The target is a bacterial polymerase beta nucleotidyltransferase domain-containing protein.

Target sequence: MTDFAKIIALSSQIADHYPTLKLLILFGSRARGDHAPSSDWDMAYLCEPSPAKGEPWFPRADLLLTLSEHSHISSNRLDLIDLSTCSDILAHVVAQEGKLVYEREPGEFERFRQQALKAPAELKQYRQTQREKVLQALARWGS

Starting binder: SRPILRAVHGGVVAMLLIIKAMIENGVSDHDIKKFAKDWLNNLLRELERRYGKSHPAYIAYSEFHSAMMDVLDVSDAIEDMTLIIEAVEQ

Predicted structure:
Amino acid sequence: MTDFAKIIALSSQIADHYPTLKLLILFGSRARGDHAPSSDWDMAYLCEPSPAKGEPWFPRADLLLTLSEHSHISSNRLDLIDLSTCSDILAHVVAQEGKLVYEREPGEFERFRQQALKAPAELKQYRQTQREKVLQALARWGS
Amino acid sequence: SRPILRAVHGGVVAMLLIIKAMIENGVSDHDIKKFAKDWLNNLLRELERRYGKSHPAYIAYSEFHSAMMDVLDVSDAIEDMTLIIEAVEQ
Repeated sequence: MTDFAKIIALSSQIADHYPTLKLLILFGSRARGDHAPSSDWDMAYLCEPSPAKGEPWFPRADLLLTLSEHSHISSNRLDLIDLSTCSDILAHVVAQEGKLVYEREPGEFERFRQQALKAPAELKQYRQTQREKVLQALARWGS
Repeated sequence: SRPILRAVHGGVVAMLLIIKAMIENGVSDHDIKKFAKDWLNNLLRELERRYGKSHPAYIAYSEFHSAMMDVLDVSDAIEDMTLIIEAVEQ
């Protein structure tokens, strides 16, 4: 059984154990198919918003161990990213190349993709803004 | 602070030259990104150790590191770093 097929086979267990999990997506080299055998497994998740603002309440560490146990992939080779707190660029990468592992309701992945995908001009503008922030910080240091 | 700024700027230029050589020798994007990430993390660790997180040097290169980590591929990262370095040299 391929390593990706092992991860997808977890979907029914995910629904039972993680009722607040909305999405689980594989991305990175293993989703693209250009990985090396030693490459990490990059996964991204989205959960229900926390009722207590700013508090992380989703049991990320428990999910990581569950994925590791059932896939037989060491937990230190699984990178698990929270889509609610990641950069817009990383969200765009996950939307662009990601492969769906689990969605709680039909359409969750497509809604995420539509919200996260950025046009090339948007990406260029974002990069320009980040460069300007760096230059401002360097100018303050040099003064 | 100008001598320190100049020394760190020179180090970033050297890192870019190494990356350009890595590209010319067919090194993978994955390995180049790992080199850059490790180099920038080491720089931030040294700036923190030497000056602390509230020093202008640490703040400036923390912003630099963040901007570089948001870039999708190596050619875009090199372009952005080059534009920053050219602006500083003026």

All structures and binding effects described here come from computation, not from measurement.

Step 1 applies A67H+L72Q to the starting binder, the first baseline, and is computed to be unfavorable. In the baseline's helix 3, Ala67 rests against target Gln130, while Leu72 grazes target Ile89, His92, Val93 and Leu123. The variant cannot be placed reliably on the target, so its contacts are unknown. A polar glutamine may suit that mostly hydrophobic patch poorly, but the replacements cannot be judged separately. Neither is kept.

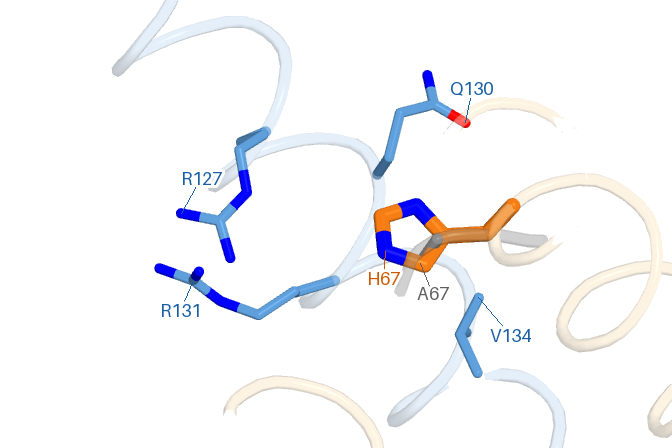
A67H, with the old side chain in gray, the new one in orange, and target Arg127, Gln130, Arg131 and Val134 in blue. Here and below, any dashes link polar atoms that lie close in one sampled model; a bond that most other predictions lack is treated as absent in the text.

Step 2 tries A57L+D76E, and the predicted effect is negative. Binder Ala57 originally lies against target Trp141, and binder Asp76, in a loop, forms a salt bridge with target Arg127. Again no dependable bound arrangement emerges, leaving no new contacts to explain the result. The baseline stands.

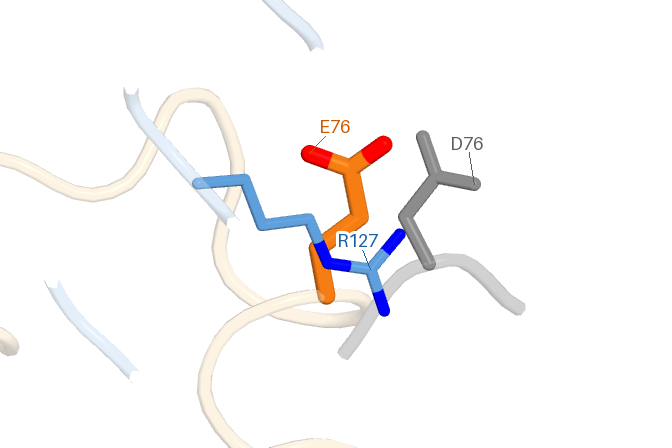
D76E beside target Arg127.

Step 3, V71L, is expected to enhance affinity greatly. Val71 in binder helix 3 has no consistent contact with the target, whereas Leu71 nestles against target Arg127, Gln130 and Arg131. Leucine's extra reach probably lets it meet the hydrocarbon stems of these polar side chains. The binder also shifts: its Ile4, Pro56 and Ala57 leave target Trp141, its His9 meets target Leu138 and Trp141, and its Arg6 hydrogen-bonds to the backbone of target Ser143. This becomes the baseline.

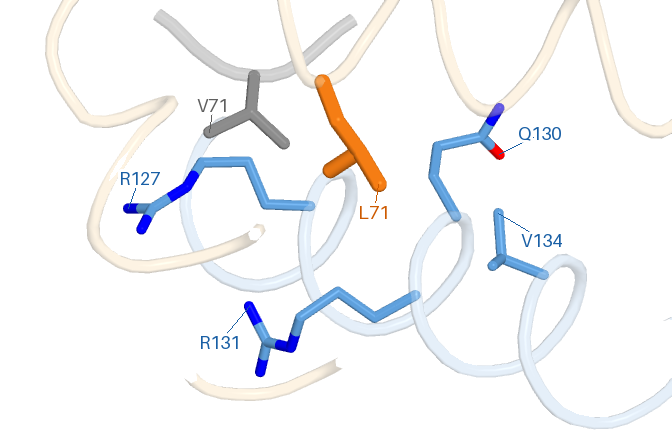
V71L with target Arg127, Gln130, Arg131 and Val134.

Step 4 introduces V74S+S75N, which is computed to be favorable. In the binder loop after helix 3, Val74 sits against target Ile89, while Ser74 only brushes target Ile89, Val93 and Arg127. Binder Ser75 has no lasting partner, but Asn75 hydrogen-bonds to target Glu97. The longer amide's bond may outweigh the lost packing, although neither replacement is tested alone. Both are carried forward.

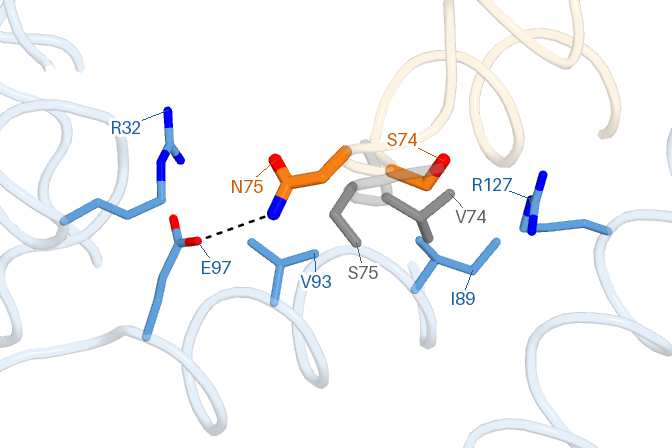
V74S+S75N with target Arg32, Ile89, Val93, Glu97 and Arg127.

For step 5, R2S+N75I, the predicted effect is negative. Arg2 in binder helix 1 hydrogen-bonds to the backbone of target Ser143, and binder Asn75 to target Glu97. Neither new residue holds a target contact. Serine is probably too short, and the isoleucine side chain cannot hydrogen-bond, so either loss could matter. The pair is dropped.

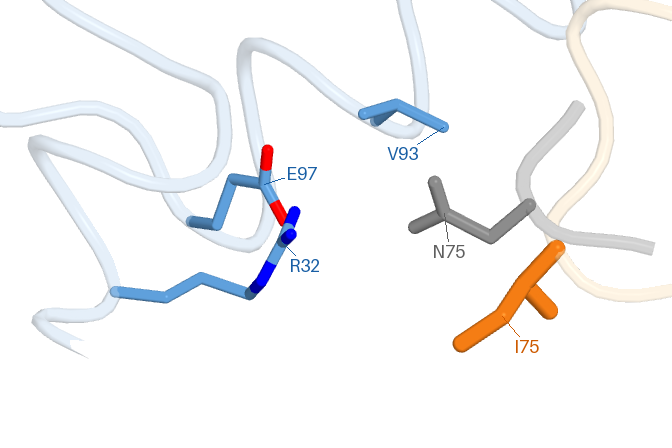
N75I with target Arg32, Val93 and Glu97.

Step 6 makes D76R+D80A and is expected to reduce affinity. Binder Asp76 pairs with target Arg127, and Asp80 in binder helix 4 forms salt bridges with target Arg127 and Arg131. Arg76 still touches Arg127 but brings like charges together, and Ala80 hardly reaches Arg131. Binder Glu79 also loses its bridge to Arg127, binder Asp73 loses its bond to target Ser87, and binder Asn75 switches from target Glu97 to Gln96. Removing acids from a basic patch is the likely cost. The baseline is unchanged.

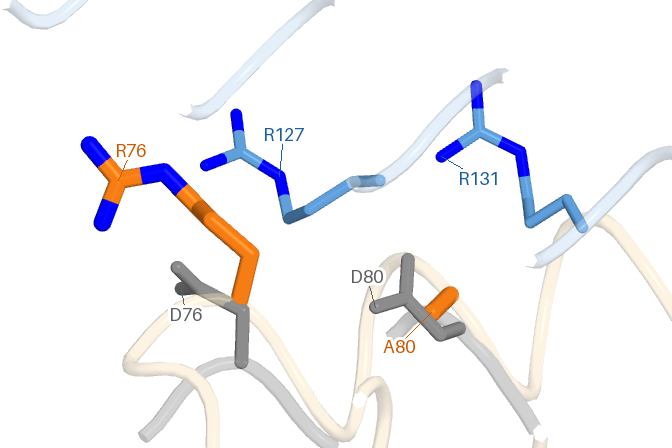
D76R+D80A with target Arg127 and Arg131.

Step 7, H9T+I84W, is computed to be unfavorable. His9 in binder helix 1 contacts target Leu138, Trp141 and Gly142, and the smaller Thr9 gives up Leu138. In helix 4, Ile84 contacts target Arg131 and Val134, while Trp84 trades Arg131 for Leu135. Some contacts appear elsewhere, including a bond from binder His30 to target Asp40, but binder Val8, Glu79 and Ala87 lose target Trp141, Arg127 and Leu135, respectively. The size changes may together disturb the fit of the helices. Neither is retained.

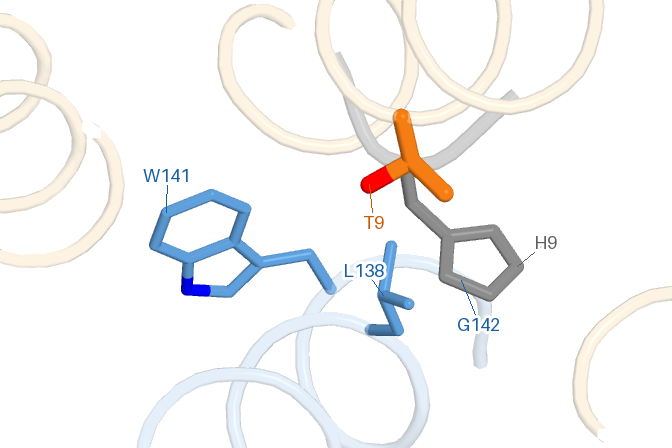
H9T with target Leu138, Trp141 and Gly142.

In step 8, D76V+D80E has a negative predicted effect. Binder Val76 stays against target Arg127 but cannot form the aspartate's salt bridge. Binder Glu80 preserves the bridges to target Arg127 and Arg131, though its packing moves from Arg131 to Arg127. Links from binder Asn75 to target Glu97 and from binder Glu79 to Arg127 also disappear. A thinner polar network may be responsible, and the baseline stays.

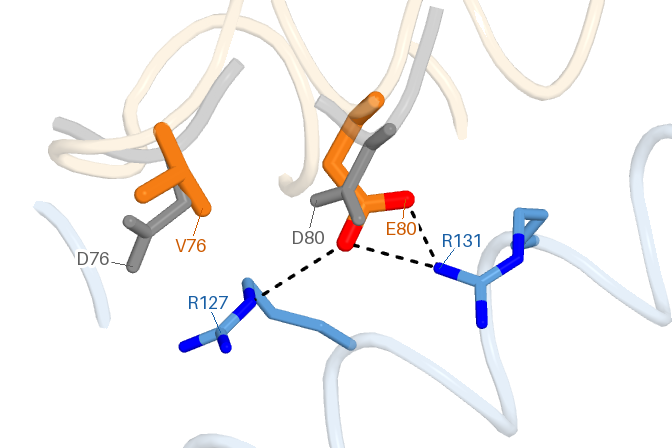
D76V+D80E with target Arg127 and Arg131.

Step 9 tests R6W+A67Y and is computed to be about neutral. Binder Arg6 only skims target Trp141 and Ser143 in this baseline, while Trp6 lies on target Gly142. Binder Tyr67 meets target Lys133 in place of alanine's contact with Gln130. The aromatic rings seem to find room without adding a net benefit, so neither is adopted.

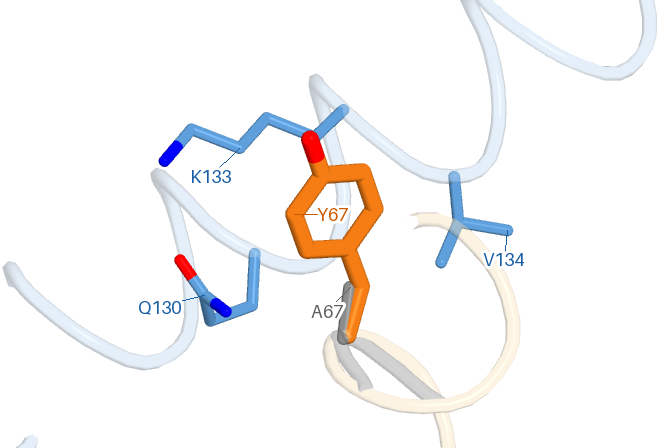
A67Y with target Gln130, Lys133 and Val134.

Step 10, R2K+A7F, is expected to leave affinity much the same. Binder Lys2 hydrogen-bonds to the target backbone at Arg140, where Arg2 uses Ser143, plausibly an even exchange between similar donors. Binder position 7 has no regular target contact as either alanine or phenylalanine. The baseline holds.

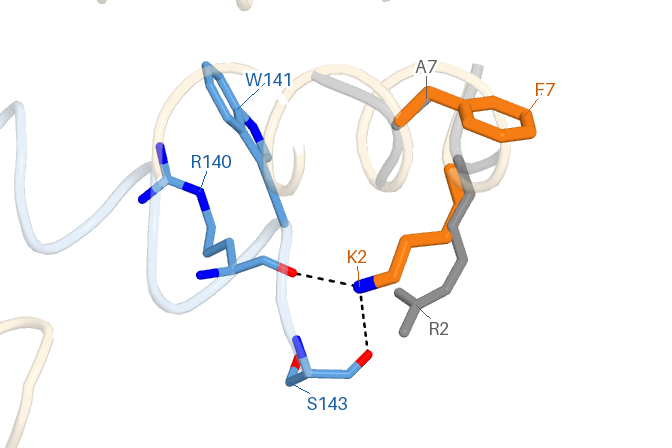
R2K+A7F with target Arg140, Trp141 and Ser143.

Step 11 brings in H30D+D76E, and the predicted effect is positive. His30 in binder helix 2 scarcely meets target Asp40, whereas Asp30 hydrogen-bonds to target Ser29 and Ser39 and rests against the latter. Nearby, binder Asp31 gains a bond to target Ser38, and binder Lys34 a salt bridge to target Asp40. Binder Glu76 touches target Arg127 without the former salt bridge, and binder Asp73 and Glu79 lose their links to target Ser87 and Arg127. A carboxylate suits serine donors, so the helix 2 network is a plausible source of the gain, though the step does not isolate it. Both replacements enter the baseline.

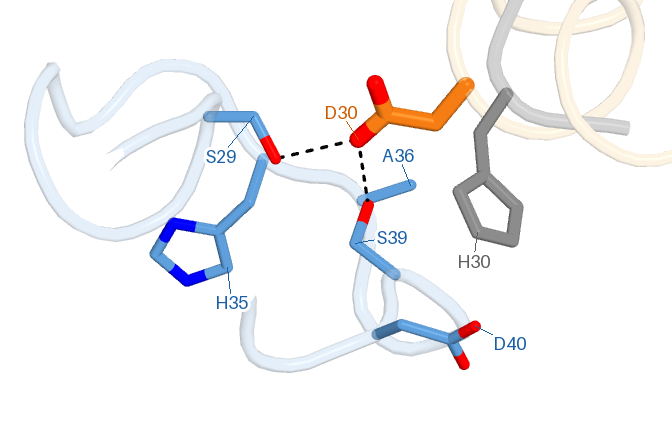
H30D with target Ser29, His35, Ala36, Ser39 and Asp40.

Step 12, D73M+V88H, is expected to reduce affinity. Met73 in binder helix 3 contacts target Leu90, as Asp73 does. In helix 4, Val88 lightly touches target Leu135 and Leu138, while His88 settles against Leu138. Binder Glu79 even regains its bridge to target Arg127. These contacts do not explain the decline, and the pair is set aside.

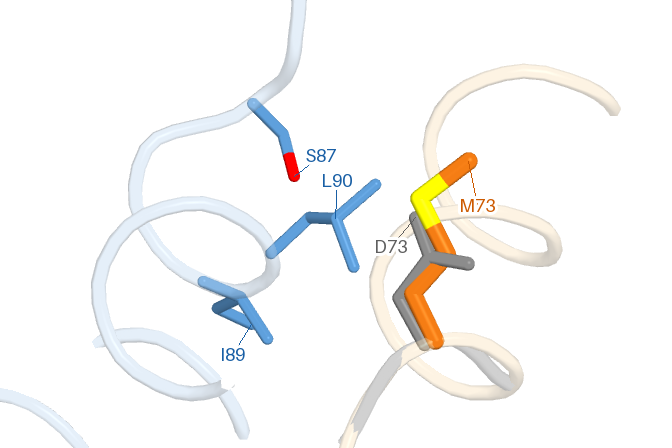
D73M with target Ser87, Ile89 and Leu90.

With S28A+F64I in step 13, the predicted effect is roughly neutral. Binder loop position 28 remains at the fringe of target Ala36. Phe64 in helix 3 contacts target Val134, Leu138 and Trp141, and Ile64 exchanges Leu138 for Ala137, apparently covering the hydrophobic patch comparably. Binder Asp73 gains a bond to target Ser87 as binder Asp70 loses its bond to target Gln130. The baseline is retained.

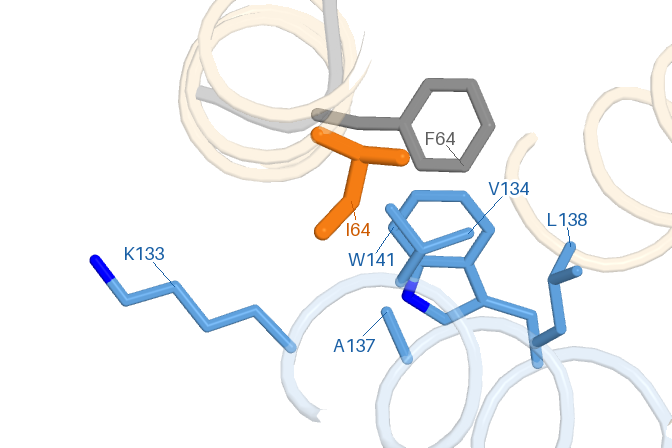
F64I with target Lys133, Val134, Ala137, Leu138 and Trp141.

Step 14 is R6V alone, computed to make little difference. Binder Arg6 hydrogen-bonds to the backbone of target Ser143 in the current baseline, whereas Val6 merely grazes target Trp141. That bond at the end of the target chain therefore seems to contribute little. Arg6 stays.

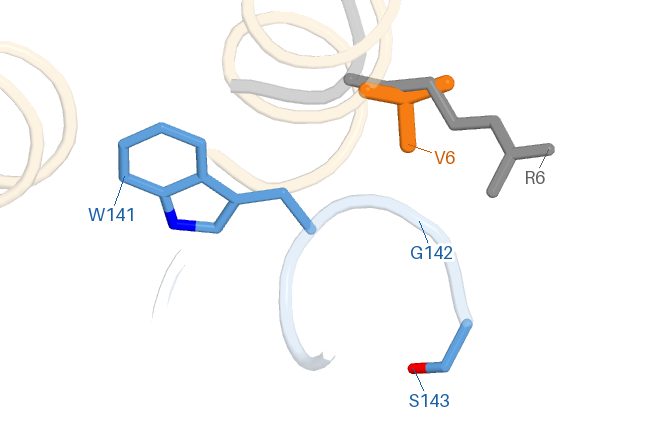
R6V with target Trp141, Gly142 and Ser143.

Step 15 applies F64L+T82I, with no appreciable change expected in affinity. Binder Leu64 keeps phenylalanine's contacts with target Val134, Leu138 and Trp141 and adds Ala137. Position 82 in binder helix 4 engages the target with neither residue. As in step 13, a bond to target Ser87 appears and one to Gln130 goes. Position 64 appears not to need an aromatic ring. Neither replacement is carried forward.

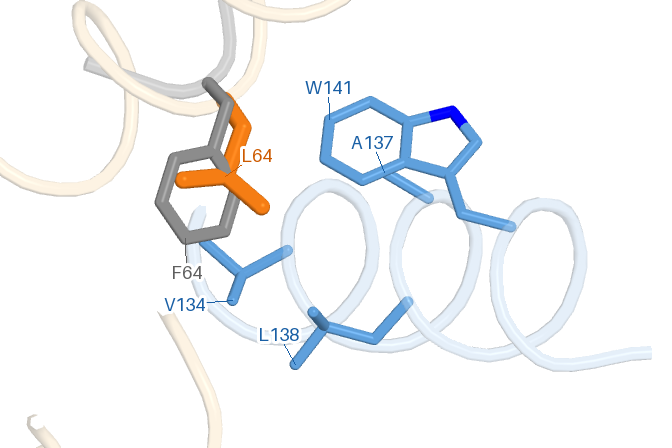
F64L with target Val134, Ala137, Leu138 and Trp141.

Step 16, L5V+A67H, is computed to be about neutral. Binder Val5 keeps leucine's contact with target Trp141. Where Ala67 simply rests on target Gln130, His67 hydrogen-bonds to it and meets target Lys133. Losses elsewhere, including the bond from binder Asp31 to target Ser38, may offset this. Tolerance of His67 here points to L72Q as the trouble in step 1, although the baselines differ. The pair is not kept.

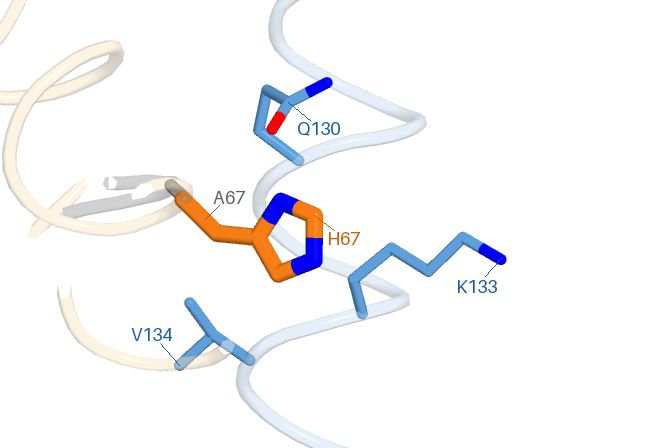
A67H with target Gln130, Lys133 and Val134.

The best design overall is the baseline from step 11, carrying H30D+V71L+V74S+S75N+D76E. It is predicted to bind far better than the start, and its interface is modelled with confidence.

Final binder: SRPILRAVHGGVVAMLLIIKAMIENGVSDDDIKKFAKDWLNNLLRELERRYGKSHPAYIAYSEFHSAMMDLLDSNEAIEDMTLIIEAVEQ

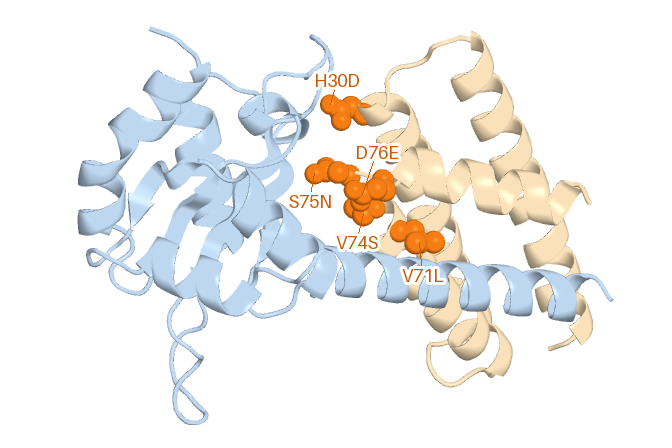
The whole final complex, with the target in pale blue, the binder in pale orange and the side chains that differ from the start as orange spheres.

The predictions favor a binder that lays hydrophobic side chains along the target helix from Arg127 to Trp141. Leucine at binder position 71, long enough to reach target Arg127, Gln130 and Arg131, has the clearest support. Binder Leu5, Val8, His9, Val12 and Tyr61 cover the patch around target Leu138 and Trp141, while binder Met68, Leu83, Ile84 and Ala87 cover target Arg131, Val134 and Leu135. Binder position 64 accepts phenylalanine, leucine or isoleucine.

Around this core, the predictions favor matched polar groups on the binder: acids at 76 and 80 facing target Arg127 and Arg131, Asp70 bonding to target Tyr126 and Gln130, and Asn75 bonding to target Arg32 and Glu97. Binder Asp30, Asp31 and Lys34 complement target Ser29, Ser38, Ser39 and Asp40.

The variants to avoid, all judged from paired replacements, strip acids from the arginine patch, make binder position 75 hydrophobic or 72 polar, or combine a smaller residue at 9 with a bulky one at 84. The replacements tried at binder positions 6, 7, 28, 67 and 82 bring no predicted gain in the variants that carry them, even where they add a contact.